# Fitting a nanobody to a MarR-type protein from Katanobacteria

The site on this HTH MarR-type domain-containing protein posed a mixed chemical problem. Greasy helical side chains lay beside a loop with exposed backbone, and acidic and basic residues stood nearby. A binder had to cover the nonpolar surface without burying polar groups that lacked partners.

Target sequence: MGKTREQSIQMLLEKLACIFRTVASNTEFPFKQNHLNKTQAHILFFVARSKNDIAVKDLAKALKITSGAVTQYLNELVTKGLVKREEDQKDRRILKITLTESTKKHFETFKKVYFSAVCPLFADLADGEINQIAALLGKIRTDF

Starting nanobody (VHH): EVQLVESGGGLVQAGGSLRLSCVASGITISGKIMAWYRQPPGNERDWVATITKLGTNYADSVKGRFTVSRDNAKNTLYLQMNSLEPEDTATYYCWDFGYDIWGQGTLVTVSS

Folding the sequences together gives this model.
């Protein structure tokens, strides 16, 4: 029973950690053949889930690393054929980062199979309850 | 080097059954996320079934007719296909989620 705000927050964090560990133990990291480090993987998934144009500065801010470090990781991802750079038409000093077409196709394959692996964990929740949880979690600040 | 090799395809009459095998080398398949896909002639590759630690899942078009399983001792993934129909005609591919590795495929032709 959560009697204080602190106790309730602690219980929530422990539940989230348990959920993430359970998801991790029932999935695996894709792209193993590409030998990505954690930062490169984070960049790749960030680009994959973004609906907006992504520039080096956006990645640097999101990952809390320097633009120079982002550029080095991107060079490797470009060499591996996973992402590409394109000049921004409005400001040619800015490079936009997008997935290659082959990588987009790989993510669609992964997405379908990934959800097959994790959906059973949520079997006791109605669709409305899943939506409510997502909405409530969206109120938590993550942009520090 | 990780390789997946499918076998067991062939010509079968509608209503018949066929079992496909996918032998893995360079990777141990126990506990891994693996899937079967199929590519009908002139069409894109379609998801058929997934096997994970938590169980199996199937495309609606094959539920109740197809069963995915694995034999960890033989490092082999299976697809049992029953009640086959002409629409099941395709090249069937085994796929490993983690390495994103496909086999070369095995052709299944279902005749009326």
């Amino acid at each position: 029973m959560g009697k204080t705000r602190e106790q309730s927050i602690q219980m929530l964090l422990e539940k989230l950690a348990c959920i993430f560990r359970t998801v991790a133990s029932n999935t695996e990291f894709p792209f193993k053949q590409n030998h990505l480090n954690k930062t490169q993987a984070h960049i790749l998934f960030f680009v994959a889930r973004s609906k907006n144009d992504i520039a080096v500065k956006d990645l640097a801010k999101a990952l809390k690393i320097t633009s120079g470090a982002v550029t080095q990781y991107l060079n490797e991802l470009v060499t591996k054929g996973l992402v590409k750079r394109e000049e921004d038409q409005k400001d040619r000093r800015i490079l936009k980062i997008t997935l290659t077409e082959s990588t987009k196709k790989h993510f669609e394959t992964f997405k379908k199979v990934y959800f097959s692996a994790v959906c059973p964990l949520f079997a006791d929740l109605a669709d409305g309850e899943i939506n409510q949880i997502a909405a409530l979690l969206g109120k938590i600040r993550t942009d520090f | 080097e990780v390789q997946l090799v499918e076998s067991g395809g062939g010509l079968v009459q509608a209503g018949g059954s066929l079992r496909l095998s996918c032998v893995a080398s360079g990777i141990t398949i126990s506990g891994k996320i693996m899937a079967w896909y199929r590519q009908p002639p002139g069409n894109e590759r379609d998801w058929v079934a997934t096997i994970t630690k938590l169980g199996t899942n199937y495309a609606d078009s094959v539920k109740g007719r197809f069963t995915v399983s694995r034999d960890n001792a033989k490092n082999t993934l299976y697809l049992q296909m029953n009640s086959l129909e002409p629409e099941d005609t395709a090249t069937y591919y085994c796929w490993d989620f983690g390495y994103d590795i496909w086999g070369q495929g095995t052709l299944v032709t279902v005749s009326s």

All structures and binding effects here were predicted by computer, not measured in a laboratory. Numbering runs sequentially along each chain and follows no antibody scheme. Each candidate was built from, and compared with, the working design, meaning the best so far.

## 1. T50I+K53Y

The T50I+K53Y variant's predicted engagement with the target faded. In the binder's CDR2, Thr50 had rested against target Ser116, and Lys53 had hydrogen-bonded to the backbone of target Ser25. The candidate could not be placed reliably, so neither swap could be singled out, and both were dropped.

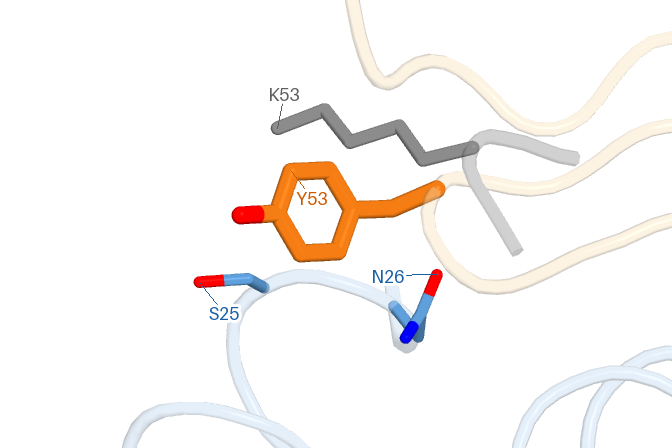
K53Y beside target Ser25 and Asn26, with the old side chain gray, the new one orange and target residues blue. Only one of the repeated predictions is pictured each time, with dashes for its possible hydrogen bonds; some don't hold up in repeat predictions, and the text doesn't count them.

## 2. K32N

The K32N variant showed poorer predicted binding. The binder's Lys32, in CDR1, had only grazed target Glu28 and the target's own Lys32. No dependable complex emerged with asparagine, which may have lacked the reach or charge to attract Glu28. Lysine stayed.

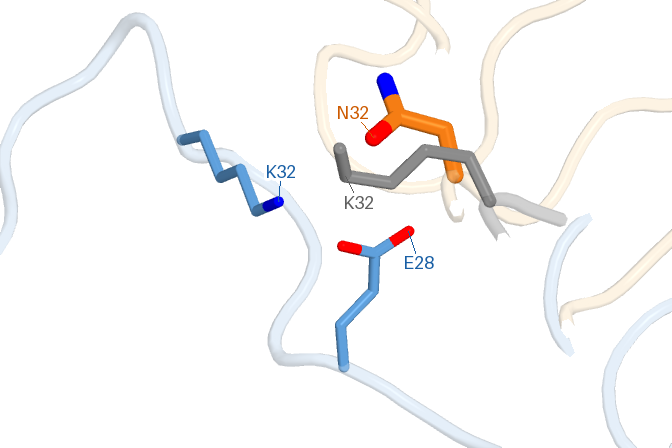
K32N near target Glu28 and Lys32.

## 3. T50D+L54W+I101F

The T50D+L54W+I101F variant was predicted to bind worse. Binder Thr50 had met target Ser116, Leu54 had nestled among target Asn26, Pro120 and Leu121, and Ile101 in CDR3 had touched target Gln33. Burying a carboxylate or accommodating the large rings could have been costly, but the binding arrangement was too uncertain to tell. None was kept.

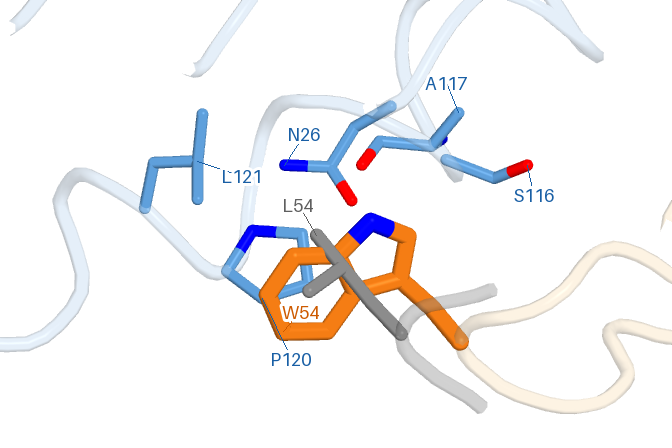
L54W among target Asn26, Ser116, Ala117, Pro120 and Leu121.

## 4. A35Q

Variant A35Q, modelled against the target, lost affinity and was discarded. Ala35 in CDR1 had just reached target Val113. Glutamine yielded no trustworthy structure, plausibly because a longer, polar side chain crowded that nonpolar surface.

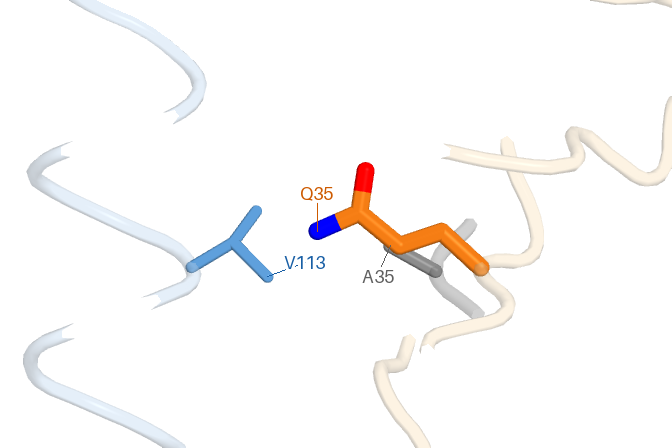
A35Q facing target Val113.

## 5. F97L

Here F97L kept predicted binding about steady. Phe97 in CDR3 had lain among target Glu28, Pro30, Phe110, Val113 and Tyr114, and leucine reached all but Tyr114. Elsewhere, binder Thr50 gained a hydrogen bond to target Ser116, while binder Gly98 lost one to target Phe31. The pocket apparently did not require an aromatic ring, but the working design stood.

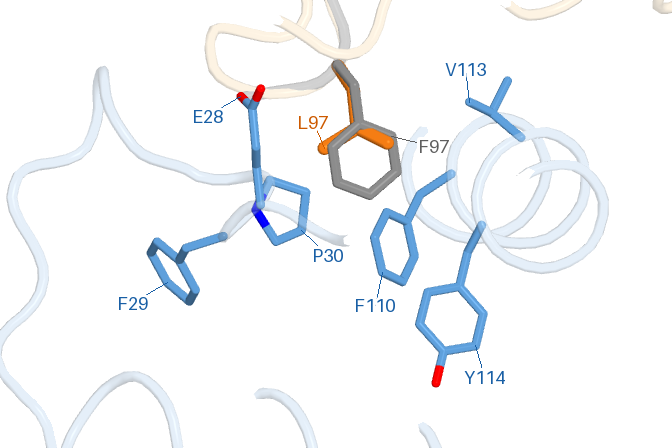
F97L amid target Glu28, Phe29, Pro30, Phe110, Val113 and Tyr114.

## 6. I33M+N57L+D100E

The I33M+N57L+D100E variant's engagement with the target likely remained steady in the model. In CDR1, Met33 kept isoleucine's contacts with target Thr27 and Ala117 and its backbone hydrogen bond to Glu28, adding packing against Glu28 and Val113. Binder Leu57 met target Ser116 as asparagine had. Binder Glu100 abandoned aspartate's hydrogen bond to target His106 and lay against Pro30, Phe31 and Phe110. Gains and losses may have cancelled, and nothing was adopted.

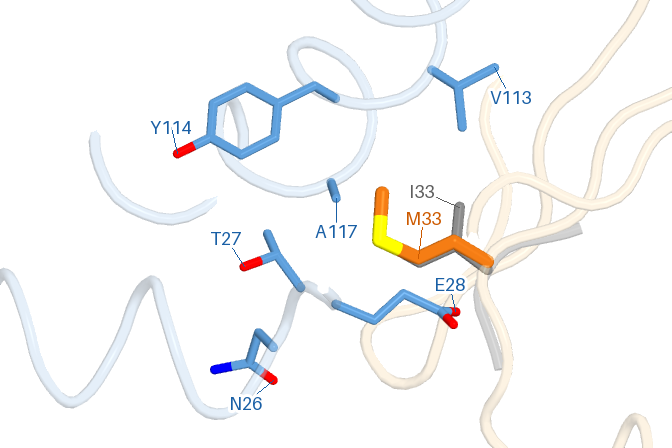
I33M with target Asn26, Thr27, Glu28, Val113, Tyr114 and Ala117.

## 7. K32R+L54M+Y99A

The K32R+L54M+Y99A variant showed much poorer predicted binding and was rejected. It altered the binder's Lys32 near target Glu28, Leu54 beside target Pro120, and Tyr99, whose ring had covered target Lys32 and Gln33. Removing that ring was a plausible cause, but the swaps were not separated and no credible complex was obtained.

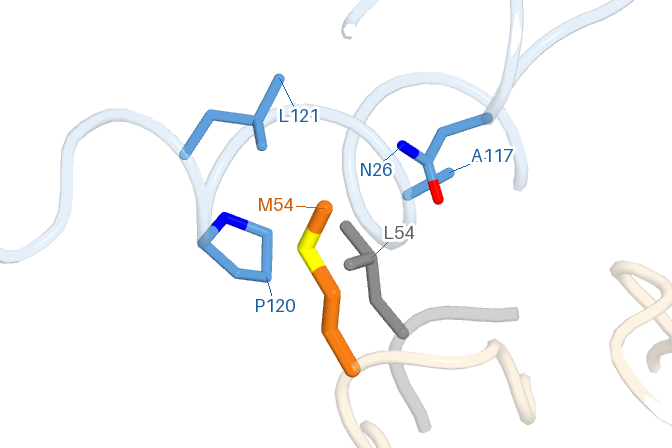
L54M near target Asn26, Ala117, Pro120 and Leu121.

## 8. K32R+N57F+D100E

The K32R+N57F+D100E variant probably bound worse, by prediction, and was set aside. Binder Lys32 had skimmed target Glu28, Asn57 had touched target Ser116, and Asp100 had bonded to target His106. The new placement was too doubtful to explain the loss, although Glu100 had been tolerated alongside other swaps in candidate 6.

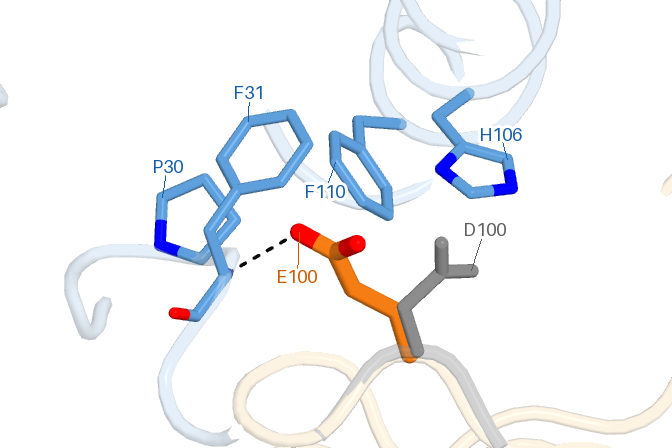
D100E near target Pro30, Phe31, His106 and Phe110.

## 9. D100N

Variant D100N, assessed against the target, gained predicted affinity and became the working design. Binder Asn100 still leaned on target His106 but lacked aspartate's hydrogen bond, while the binder's Lys32 settled against target Glu28. A neutral amide may have been cheaper to shield from water near target Pro30 and Phe110 than a carboxylate, outweighing the lost bond.

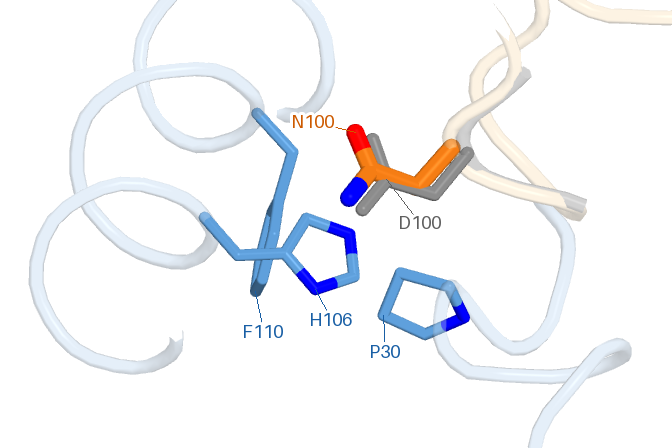
D100N beside target Pro30, His106 and Phe110.

## 10. G98R

Here G98R left predicted binding essentially level. Arg98 in CDR3 kept glycine's backbone hydrogen bond to target Lys32, though not the one to Phe31. It also lay along target Glu28 and Lys32 and formed a salt bridge with Glu28. Surface salt bridges compete with water, which may explain the lack of benefit. Glycine stayed.

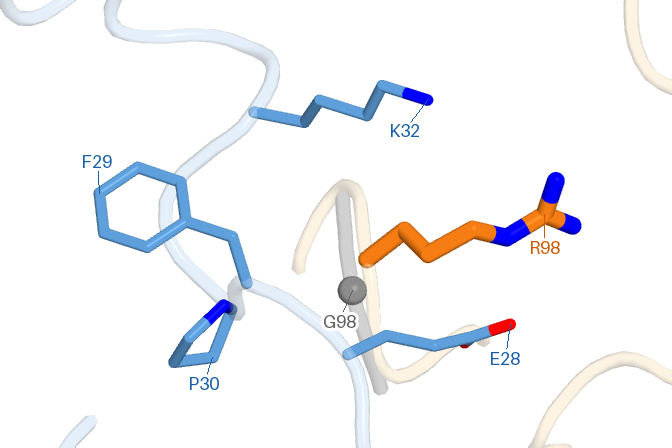
G98R with target Glu28, Phe29, Pro30 and Lys32.

## 11. F97M+I101S

The F97M+I101S variant's computed engagement with the target intensified, and both swaps entered the working design. Binder Met97 retained target Glu28, Pro30, Phe110 and Val113, trading Tyr114 for Thr27. Ser101, like the isoleucine by then, only brushed target Gln33. Binder Thr50 shifted from target Ser116 to Val113, and Lys53 lost its bond to target Ser25. Flexible methionine may have fitted the pocket better, or serine may have suited an exposed position; neither was tested alone.

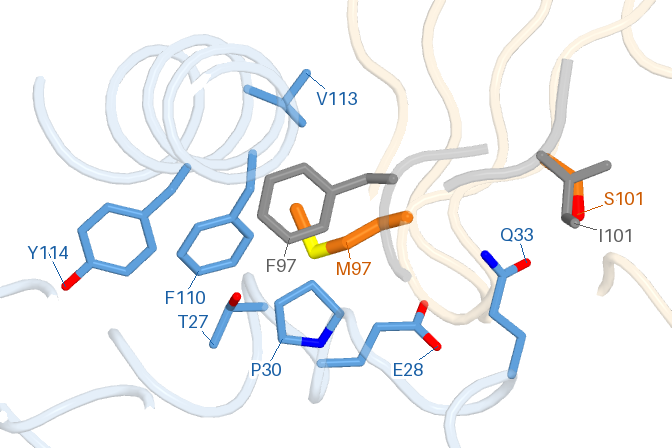
F97M+I101S with target Thr27, Glu28, Pro30, Gln33, Phe110, Val113 and Tyr114.

## 12. L54A+Y99I

The L54A+Y99I variant showed far poorer predicted binding and was dropped. Binder Ala54 scarcely reached target Asn26, where leucine had rested, and Ile99 kept target Gln33 but lost Lys32. Neighbors loosened too: binder Gly98 lost its backbone bond to target Lys32, Met97 left target Pro30, and Trp95 left target Phe110. Tyrosine may have braced CDR3, though the shortened residue 54 could share the blame.

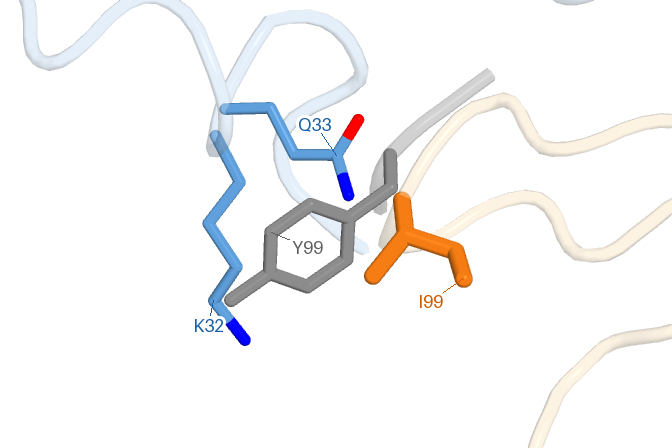
Y99I facing target Lys32 and Gln33.

## 13. T52S+N57T+G98R

The T52S+N57T+G98R variant was predicted to bind better and became the working design. Binder Thr52 had hydrogen-bonded to target Asn26, whereas serine sat against Ala117 and bonded to its backbone. Binder Thr57 preserved asparagine's contact and bond with target Ser116. Arg98 kept the backbone bond to target Lys32 and added packing against it and Glu28, without a salt bridge.

Binder Ile33 and Thr50 also gained contact with target Ala117. Since G98R alone had made little difference earlier, a snugger CDR2 was a reasonable but unproven explanation.

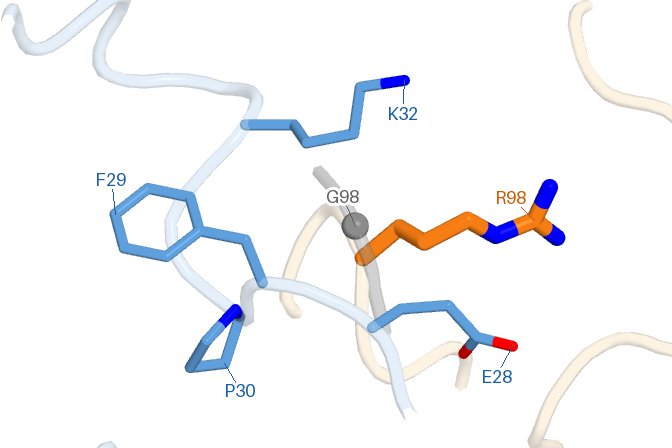
G98R alongside target Glu28, Phe29, Pro30 and Lys32.

## 14. K53R

Variant K53R, modelled against the target, showed no real change in affinity. Binder Lys53 had again been bonding to the backbone of target Ser25 and touching Asn26. Arginine only grazed both, while binder Leu54 picked up target Val118. The bond seemed dispensable or compensated, and lysine was retained.

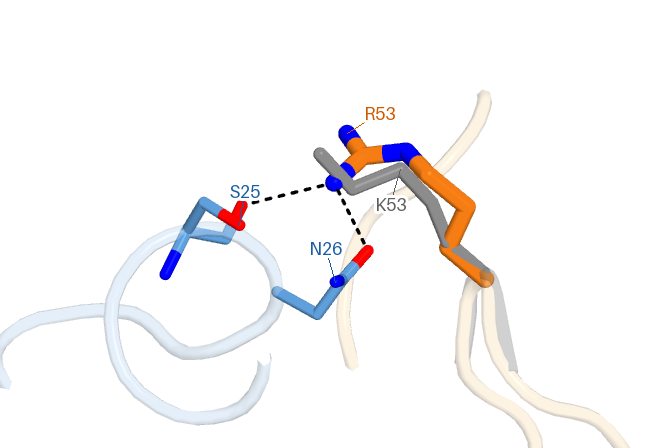
K53R near target Ser25 and Asn26.

## 15. K32R+R98K+Y99R

Here K32R+R98K+Y99R sharply lowered predicted binding, and none was kept. Binder Arg32 lost lysine's contact with target Glu28. Lys98 still touched Glu28 but lost both packing and backbone bonding with target Lys32, and Arg99 merely skimmed target Gln33. Binder Ile33 also lost its backbone bond to target Glu28. Replacing a ring with a positive charge beside the target's Lys32 may have helped unseat the loops.

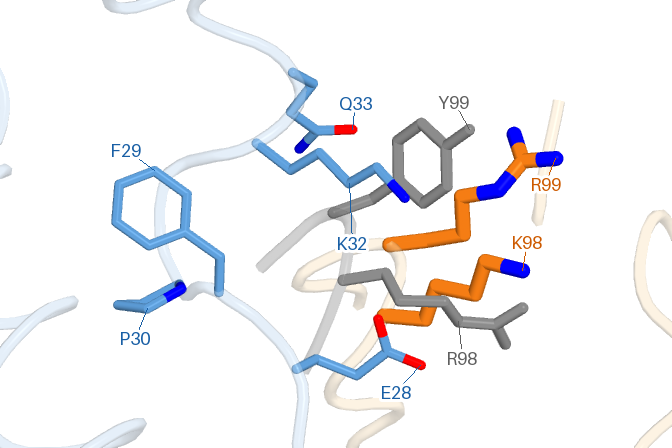
R98K+Y99R with target Glu28, Phe29, Pro30, Lys32 and Gln33.

## The resulting design and what the target wants

Candidate 13 was the overall best, carrying T52S+N57T+F97M+G98R+D100N+I101S. It had a confidently modelled interface and far better predicted binding than the start.

Final sequence: EVQLVESGGGLVQAGGSLRLSCVASGITISGKIMAWYRQPPGNERDWVATISKLGTTYADSVKGRFTVSRDNAKNTLYLQMNSLEPEDTATYYCWDMRYNSWGQGTLVTVSS

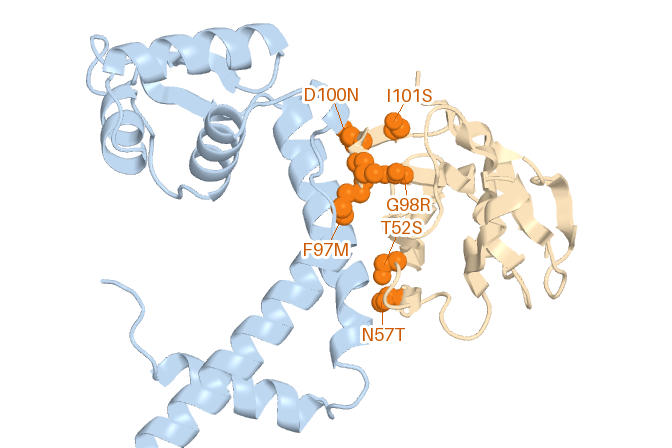
The whole final complex, with the target pale blue, the binder pale orange and side chains that differ from the start as orange spheres.

The predictions favored nonpolar cover for the target's Pro30, Phe110, Val113 and Tyr114, supplied by binder Met97 with Trp95 and a small Ala35 beside Val113. Framework Tyr37, Trp47 and Trp102 extended that cover along the helix. Against target Ser116 and Ala117, they favored compact hydroxyl side chains at binder positions 50, 52 and 57, with Leu54 reaching Asn26 and Pro120.

Along the target's loop and its adjoining residues, the favored arrangement had backbone hydrogen bonds from binder positions 33 and 98, binder Lys32 beside target Glu28, and Tyr99 across target Lys32 and Gln33. Neutral asparagine beat aspartate at binder position 100, facing target His106.

The predictions argued against asparagine at binder position 32 and glutamine at 35. Every candidate that replaced Tyr99 fared far worse, and every one with Arg32 or a changed Thr50 also lost ground, though always in combination with other swaps. An added salt bridge, by itself, brought no predicted gain.